The target was a heavy-metal-associated domain-containing protein from Bacillota.

Target sequence: MNKILLINRLNPDDVSEERHRIFFMIGDMKNPDTENKLIDVLHNSNLIEAQDLVLKYNGIELYITIKDIPTIVKLLCDNGFSIYGVYHPYNPEG

Starting nanobody, numbered sequentially along its chain: QVQLQESGGGLVQPGGSLRLSCAASGFTFKDNDMYWVRQAPGEGREWVSVIKAGPGKTYYADSVKGRFTIARDNVKNTLYLLMDSLKSDDTAVYYCAALIYSPEDDGYIFHWGQGTQVTVSS

This is the structural model for those sequences.
């Protein structure tokens, strides 16, 4: 019944190759041009696998390592996106 | 089950034309955004074009704008890519993709076809 609670459980010292579901809250997502550009930039980047992207109403969720996060942030900022948060989504069942 | 099957690829000379088709089943085709994405050997994926559900607005990558046309037939559940003025740089596997809501992921995920090879060579 409850929606997923967004809490930040990121460990910036995690340099492993373990992948996590990481949500990036992006501004202006009601604009279809923003959505299209976001998908284009991420698909062309070679930083994610095709199946590792989930589009949400207020951003995008990627299955990446913790150490990939700064690279993704730089990519998005360099392409003009506004990032309002970076989260490891909490699943209360698990 | 979502199924996407591309066809129409082949060998063509520079300046030539091809029409790709993607037969879709297992979802309500007319309600979903549809994409063409390509991948050249040893390269990452490159977004090519999207046609949105609803009014059907289209978008193109700059590298193909003016040469490629995306279209959909919501009666036949078929997506098309009409490619004109082909160049060697267009050589790639072309994938049809659908962006479909997944309740499990609480978001939209891509479903991909198997791809069709386009080779532009003199």
């Amino acid at each position: 019944m409850n929606k997923i609670l967004l809490i930040n459980r990121l460990n910036p010292d995690d340099v492993s190759e373990e992948r996590h579901r990481i949500f990036f809250m992006i501004g202006d997502m009601k604009n279809p041009d923003t959505e299209n550009k976001l998908i284009d930039v991420l698909h062309n980047s070679n930083l994610i696998e095709a199946q590792d992207l989930v589009l949400k109403y207020n951003g995008i969720e990627l299955y990446i390592t913790i150490k990939d996060i700064p690279t993704i942030v730089k990519l998005l900022c360099d392409n003009g996106f506004s990032i309002y948060g970076v989260y490891h989504p909490y699943n209360p069942e698990g | 089950q979502v199924q996407l099957q591309e066809s129409g690829g082949g060998l063509v000379q520079p300046g030539g034309s091809l029409r790709l088709s993607c037969a879709a089943s297992g979802f309500t085709f007319k309600d979903n955004d549809m994409y063409w994405v390509r991948q050249a050997p040893g390269e990452g994926r490159e977004w090519v074009s999207v046609i949105k559900a609803g009014p059907g607005k289209t978008y193109y990558a700059d590298s193909v704008k003016g040469r490629f046309t995306i279209a959909r037939d919501n009666v036949k559940n078929t997506l098309y890519l009409l490619m004109d003025s082909l160049k060697s740089d267009d050589t790639a596997v072309y994938y049809c993709a659908a962006l479909i809501y997944s309740p499990e992921d609480d978001g939209y995920i891509f479903h991909w076809g198997q791809g069709t090879q386009v080779t532009v060579s003199s």

All structures and binding effects described here were predicted by computation, and none was measured.

## Mutant 1: Y108W

Taken on its own, Y108W in CDR3 appeared binding-neutral in the prediction and was not kept. Binder Tyr108 formed a backbone-to-backbone hydrogen bond with target Leu55, a kind of bond that needs no particular side chain. Tryptophan preserved it and also rested against Leu55, without evident benefit.

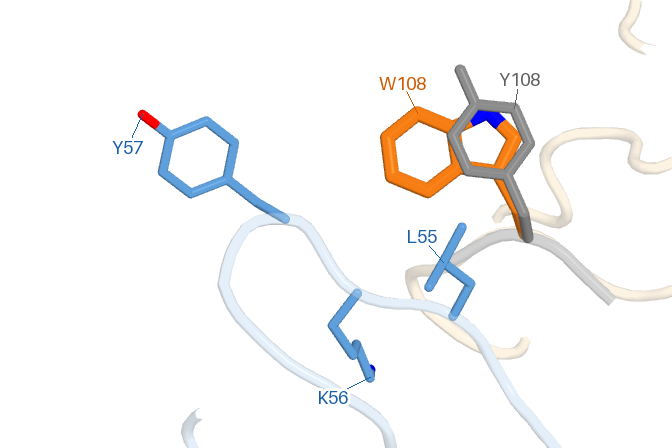
Y108W, with the old side chain in gray, the new one in orange, and target Leu55, Lys56 and Tyr57 in blue. These views use one predicted model apiece and draw its polar contacts as dashes; a bond that most other predictions lack is treated as absent in the text.

## Mutant 2: I109R

I109R, also in CDR3, left the nanobody a stronger predicted binder and gave a new running best. Like isoleucine, arginine lay against target Val54, but it also hydrogen-bonded to the backbone of target Gln51. That bond may have outweighed the cost of approaching another positive charge, target Arg21.

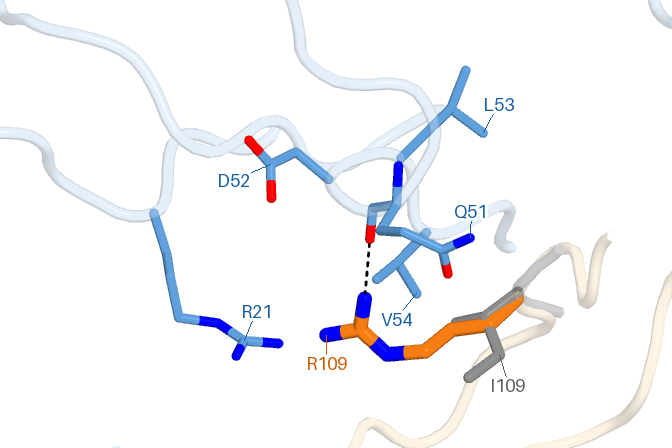
I109R beside target Arg21, Gln51 and Val54.

## Mutant 3: K30G and P55E

Carrying K30G in CDR1 and P55E in CDR2, the binder formed a predicted interaction that roughly matched that of the running best. Neither position engaged the target consistently before or after, which probably explains the indifference. Both changes were dropped.

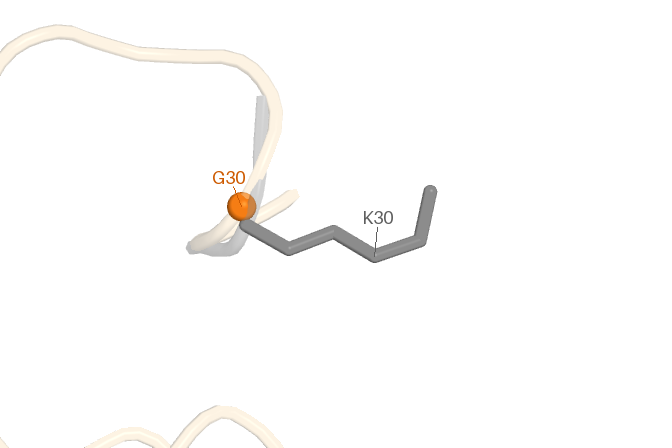
K30G, with no target residue near enough to be drawn.

## Mutant 4: Y35R and Y59H

According to the prediction, the mutant with Y35R in CDR1 and Y59H in CDR2 bound better than the running best, and both changes were carried forward. Binder Tyr35 had leaned on target Ile39, whereas arginine formed a salt bridge with target Glu35 and a hydrogen bond with target Asn36. Either residue at binder position 59 touched target Pro32.

Elsewhere, binder Lys52 lost its own bridge to target Glu35, while binder Trp47 and Leu99 gained contacts with target Asp33 and Leu55, respectively. The arginine's polar bonds offered a plausible explanation, but this mutant alone could not separate the two changes.

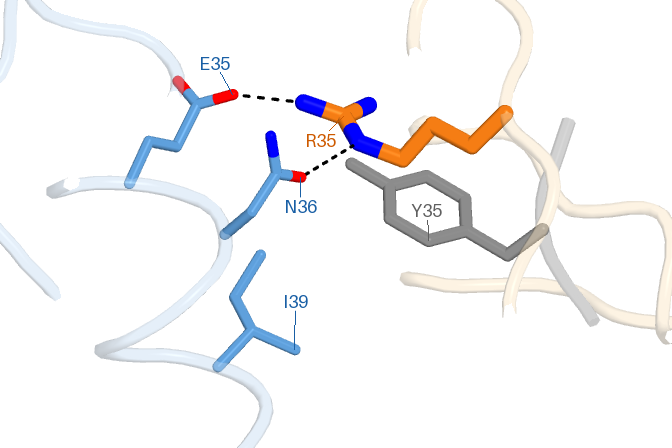
Y35R beside target Glu35, Asn36 and Ile39.

## Mutant 5: R35P

The computed verdict on R35P was strongly detrimental, and it was discarded. The binder could no longer be placed reliably on the target, so there were no new contacts to read. Proline cannot reproduce arginine's bonds to target Glu35 and Asn36, and its ring may also have strained the binder's backbone.

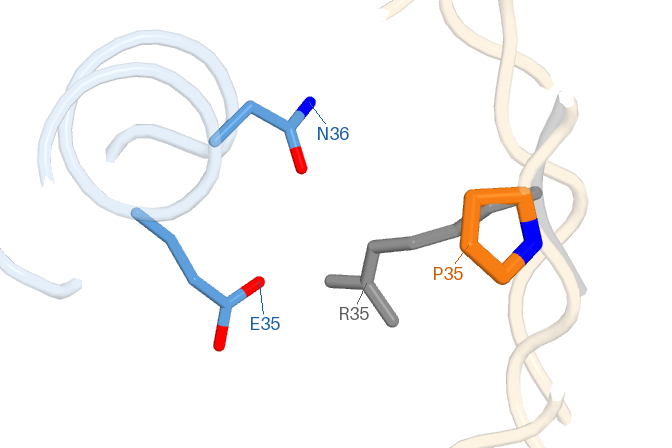
R35P with target Glu35 and Asn36.

## Mutant 6: R35W and L99R

Applied together, R35W in CDR1 and L99R in CDR3 were predicted to be highly detrimental to binding and were not kept. Binder Trp35 touched and hydrogen-bonded to target Asn36 but offered no charge to target Glu35. Binder Arg99 took over that salt bridge and still contacted target Leu55, which binder Phe110 now also reached. A bridge from another position was apparently not enough, although either change could have caused the loss.

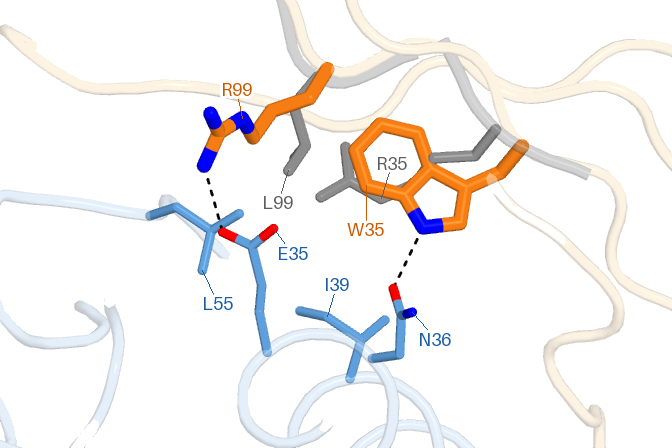
R35W and L99R among target Glu35, Asn36, Ile39 and Leu55.

## Mutant 7: P55R

By itself, P55R appeared neutral for predicted binding and was set aside. Neither proline nor arginine at this CDR2 position made lasting contact with the target, so the added charge presumably had no partner.

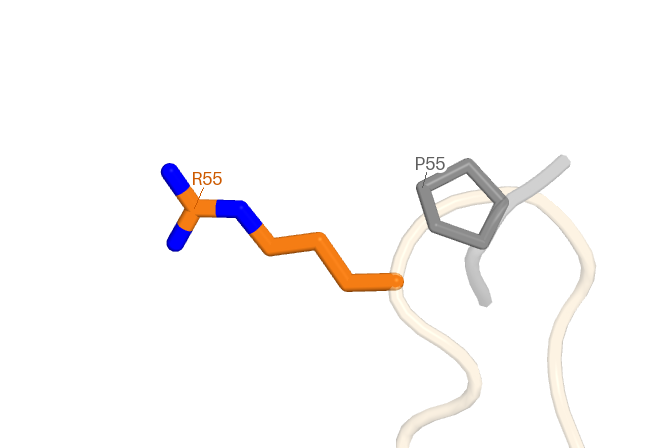
P55R, with no target residue close enough to show.

## Mutant 8: R109I

The reversion R109I left the nanobody an about equally good predicted binder, and Arg109 stayed. Isoleucine retained the contact with target Val54, giving up both the hydrogen bond to target Gln51 and the charge near target Arg21. Arginine's earlier advantage thus did not reappear in this background, and these contacts did not explain why.

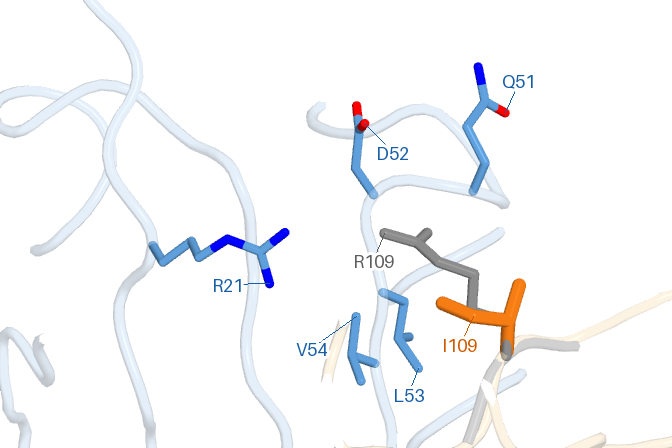
R109I beside target Arg21, Gln51 and Val54.

## Mutant 9: P55E and H59Y

With P55E and H59Y in CDR2, the modelled interaction was about as strong as that of the running best, which stood. Binder Glu55 found no regular partner, and Tyr59 met target Pro32 as histidine had. Binder Trp47 lost its contact with target Asp33 at no apparent cost.

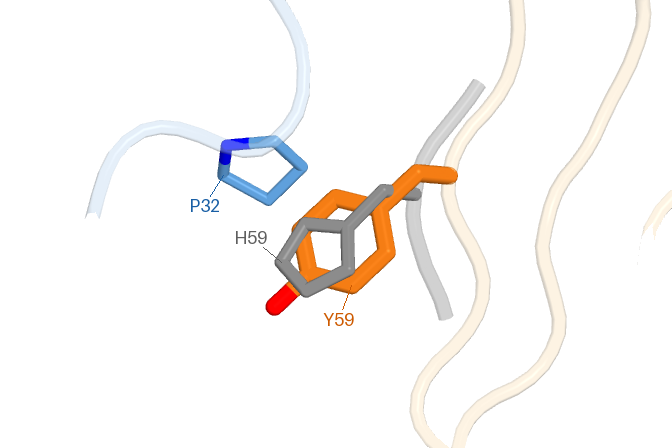
H59Y next to target Pro32.

## Mutant 10: R109W

The R109W mutant was predicted to bind far worse than the running best and was rejected. No trustworthy bound arrangement emerged. Since both isoleucine and arginine had been accommodated against target Val54, the likely problem was tryptophan's rigid bulk rather than the loss of charge.

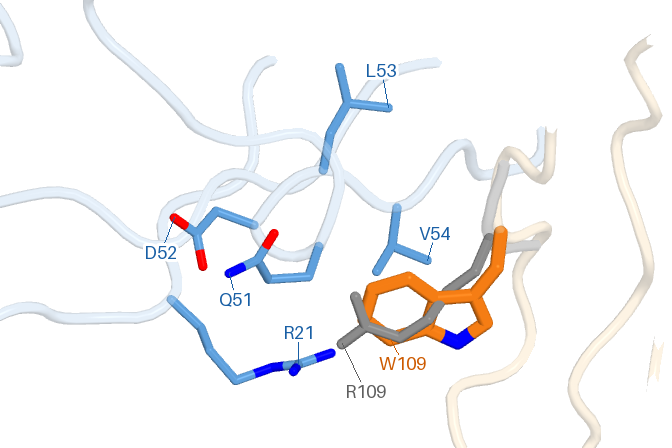
R109W with target Arg21, Gln51, Asp52 and Val54.

## Mutant 11: Y108F and F110Y

The computed verdict on Y108F with F110Y, both in CDR3, was inconsequential, and neither was kept. Binder Phe108 retained the backbone bond to target Leu55, and Tyr110 sat against target Ile39 as phenylalanine had. Each change preserved an aromatic ring, and neither contact seemed to depend on a hydroxyl group.

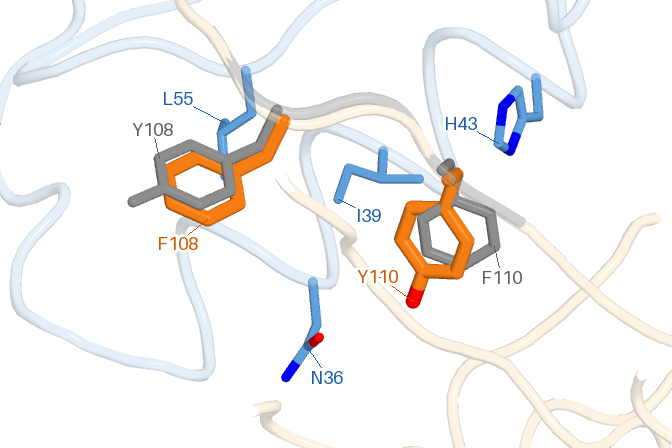
Y108F and F110Y near target Asn36, Ile39, His43 and Leu55.

## Mutant 12: R35L and V50P

Applied to this binder, R35L in CDR1 and V50P in CDR2 were predicted to harm binding greatly and were dropped. Leucine lost the bonds to target Glu35 and Asn36, and proline lost valine's glancing contact with Asn36.

The binder settled differently: its Lys52 bridged to target Glu35 again, Trp47 traded target Asp33 for Ile39, and Phe110 reached target Leu53. Binder His59 and Leu99 came away from target Pro32 and Leu55. The missing arginine, a backbone distorted by proline, or both could have been responsible.

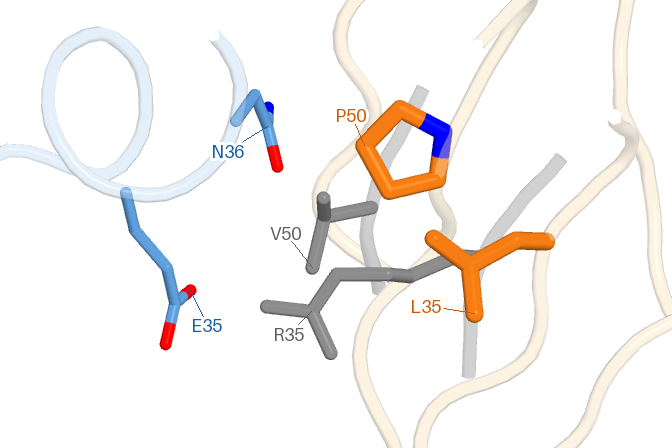
R35L and V50P with target Glu35 and Asn36.

## Mutant 13: R35Y

Taken on its own, the reversion R35Y appeared to disfavor predicted binding strongly, so Arg35 stayed. Tyrosine returned to target Ile39 in place of the bonds to Glu35 and Asn36, and the binder moved. Its Trp47 left target Asp33 and Asn36, and its Arg45 switched a backbone hydrogen bond from target Asn44 to Asn46.

Binder Lys52 regained the bridge to target Glu35, but the binder's own Asp33 now lay near that same negative charge. By isolating position 35, this mutant pointed to Y35R as the source of the gain in mutant 4.

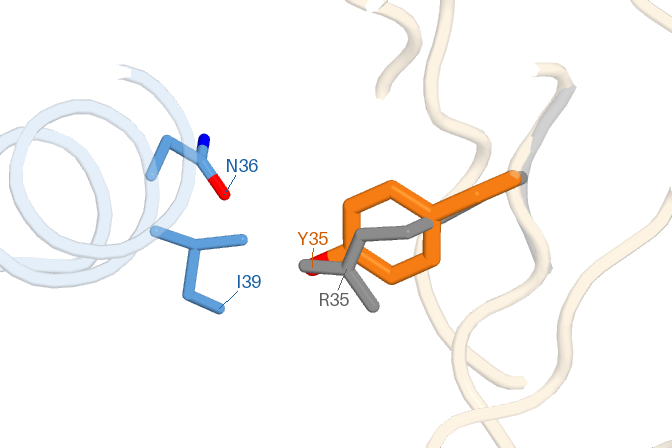
R35Y near target Asn36 and Ile39, with the old binder laid onto the new pose.

## Mutant 14: L99F

L99F in CDR3 made the nanobody a stronger predicted binder and joined the running best. Leucine had reached only target Leu55, while the larger phenyl ring spanned target Ile39, Leu53 and Leu55, probably covering this hydrophobic patch more fully.

Other CDR3 contacts changed too. Binder Phe110 left target Ile39 for Ala50 and formed a backbone-to-backbone hydrogen bond with target Leu53, and binder Arg109 gained a salt bridge with target Asp52.

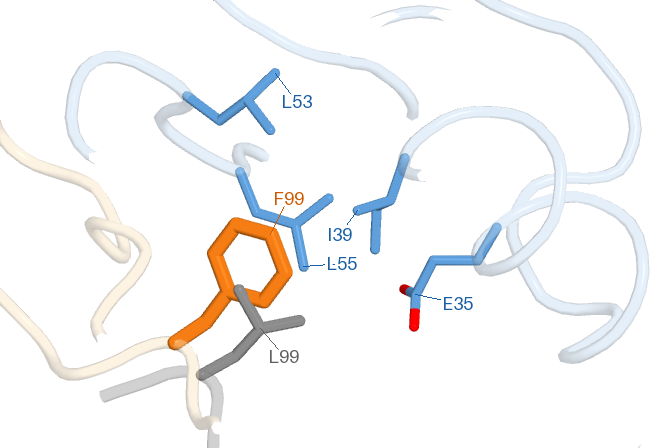
L99F among target Glu35, Ile39, Leu53 and Leu55.

## Mutant 15: D106G and G107Q

Carrying D106G and G107Q in CDR3, the binder formed a far weaker predicted interaction than the running best, and the pair was discarded. Binder Asp106 had only brushed target Lys56, and Gly107 had grazed target Val54, Leu55 and Lys56. The mutant had no dependable placement, and those light contacts hardly explained so large a loss. The loop may have needed glycine's small size or flexibility at 107, but neither change was tested alone.

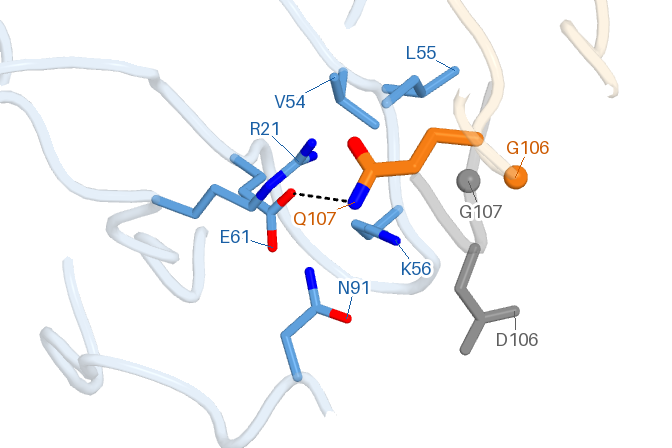
D106G and G107Q with target Arg21, Val54, Leu55 and Lys56.

## Mutant 16: F99H

According to the prediction, the F99H mutant bound worse than the running best, so Phe99 remained. Histidine touched target Leu55 but not Ile39 or Leu53. The contacts that binder Arg109 and Phe110 had gained with L99F vanished, although binder Trp112 picked up target His43. A smaller, more polar ring seemed less suited to this hydrophobic surface.

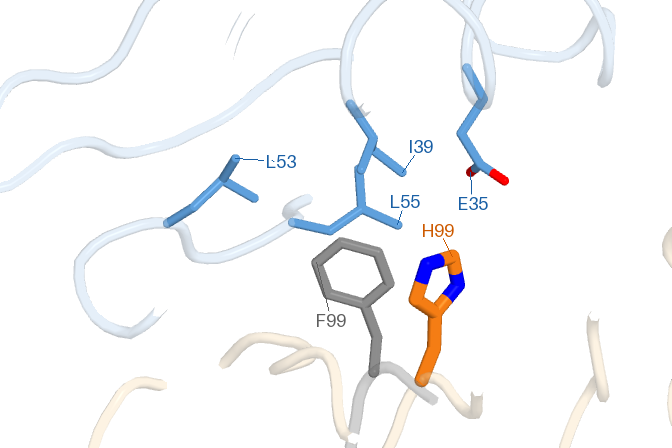
F99H among target Glu35, Ile39, Leu53 and Leu55.

## Mutant 17: R35Y

For R35Y, now alongside binder Phe99, the computed verdict was strongly detrimental, and it was rejected. Tyrosine lay against target Ile39 and His43 but lost the bonds to Glu35 and Asn36. In the binder's framework, Arg45 and Trp47 lost backbone hydrogen bonds with target Asn44 and Asp40, and Trp47 also left target Asn36. The ring's contacts apparently could not replace this polar network.

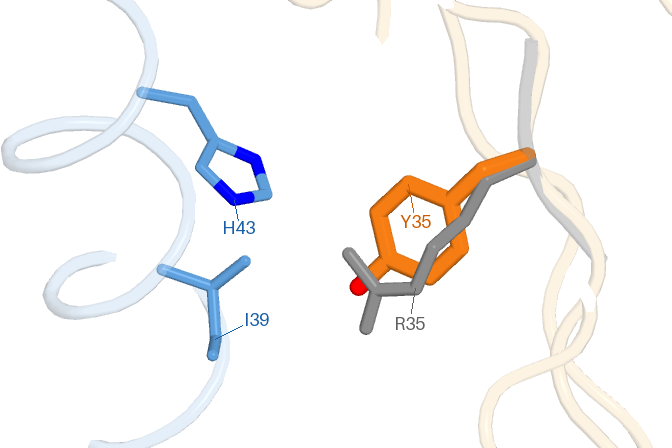
R35Y near target Ile39 and His43, with the old binder laid onto the new pose.

## Mutant 18: H59Y

Applied alone, H59Y in CDR2 was predicted to be neutral for binding and was not adopted. Either ring rested on target Pro32, suggesting that Y59H had contributed little in mutant 4.

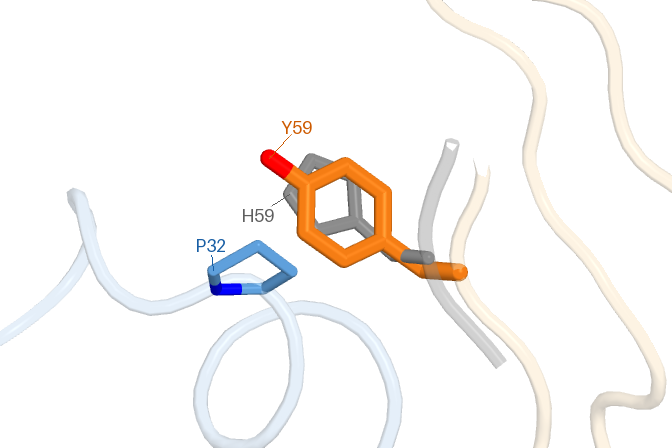
H59Y beside target Pro32.

## Mutant 19: R109K

On its own, R109K appeared binding-neutral in the prediction, and the running best stood. Lysine touched target Gln51 and kept the hydrogen bond to its backbone, but lost target Asp52 and Val54. Binder Phe110 and Trp112 left target Ala50, and the backbone bond from Phe110 to target Leu53 also went. Relief of the repulsion from target Arg21 may have offset these losses.

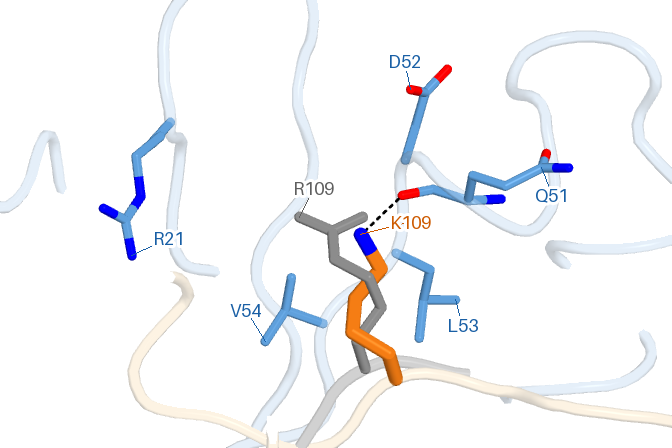
R109K beside target Arg21, Gln51, Asp52 and Val54.

## The final design

The best design overall carried Y35R, Y59H, L99F and I109R. It was predicted to bind far better than the starting nanobody, with a confidently modelled interface.

Final sequence: QVQLQESGGGLVQPGGSLRLSCAASGFTFKDNDMRWVRQAPGEGREWVSVIKAGPGKTHYADSVKGRFTIARDNVKNTLYLLMDSLKSDDTAVYYCAAFIYSPEDDGYRFHWGQGTQVTVSS

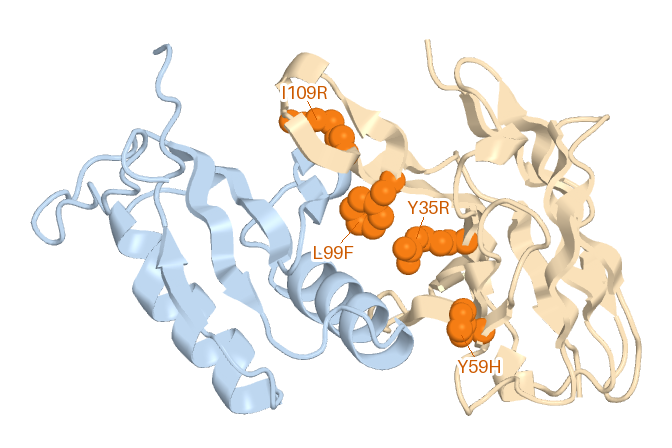
The final complex, with the target in pale blue, the binder in pale orange and the side chains that differ from the start as orange spheres.

## What the predictions favored

The clearest preference was for arginine at binder position 35, facing Glu35 and Asn36 on a target helix. Every mutant that replaced it fared far worse, even when another residue bridged to Glu35. At binder position 99, the predictions favored a hydrophobic ring over target Ile39, Leu53 and Leu55, with phenylalanine ahead of leucine and histidine.

Around these anchors, binder Asp105, Tyr108 and Phe110 made backbone hydrogen bonds along target Leu53 to Lys56, and Asp105 bridged to target Arg21. The binder's framework residues Arg45, Trp47 and Trp112 added contacts but were never varied. Binder position 109 accepted arginine, lysine or isoleucine, with arginine ahead of isoleucine only in the starting background. Positions 59, 108 and 110 tolerated the aromatic swaps tried, while 30 and 55 seemed to matter little.

The changes to avoid were replacing binder Arg35, putting a polar ring at 99, placing tryptophan at 109, and exchanging the binder's Asp106 and Gly107 together for glycine and glutamine.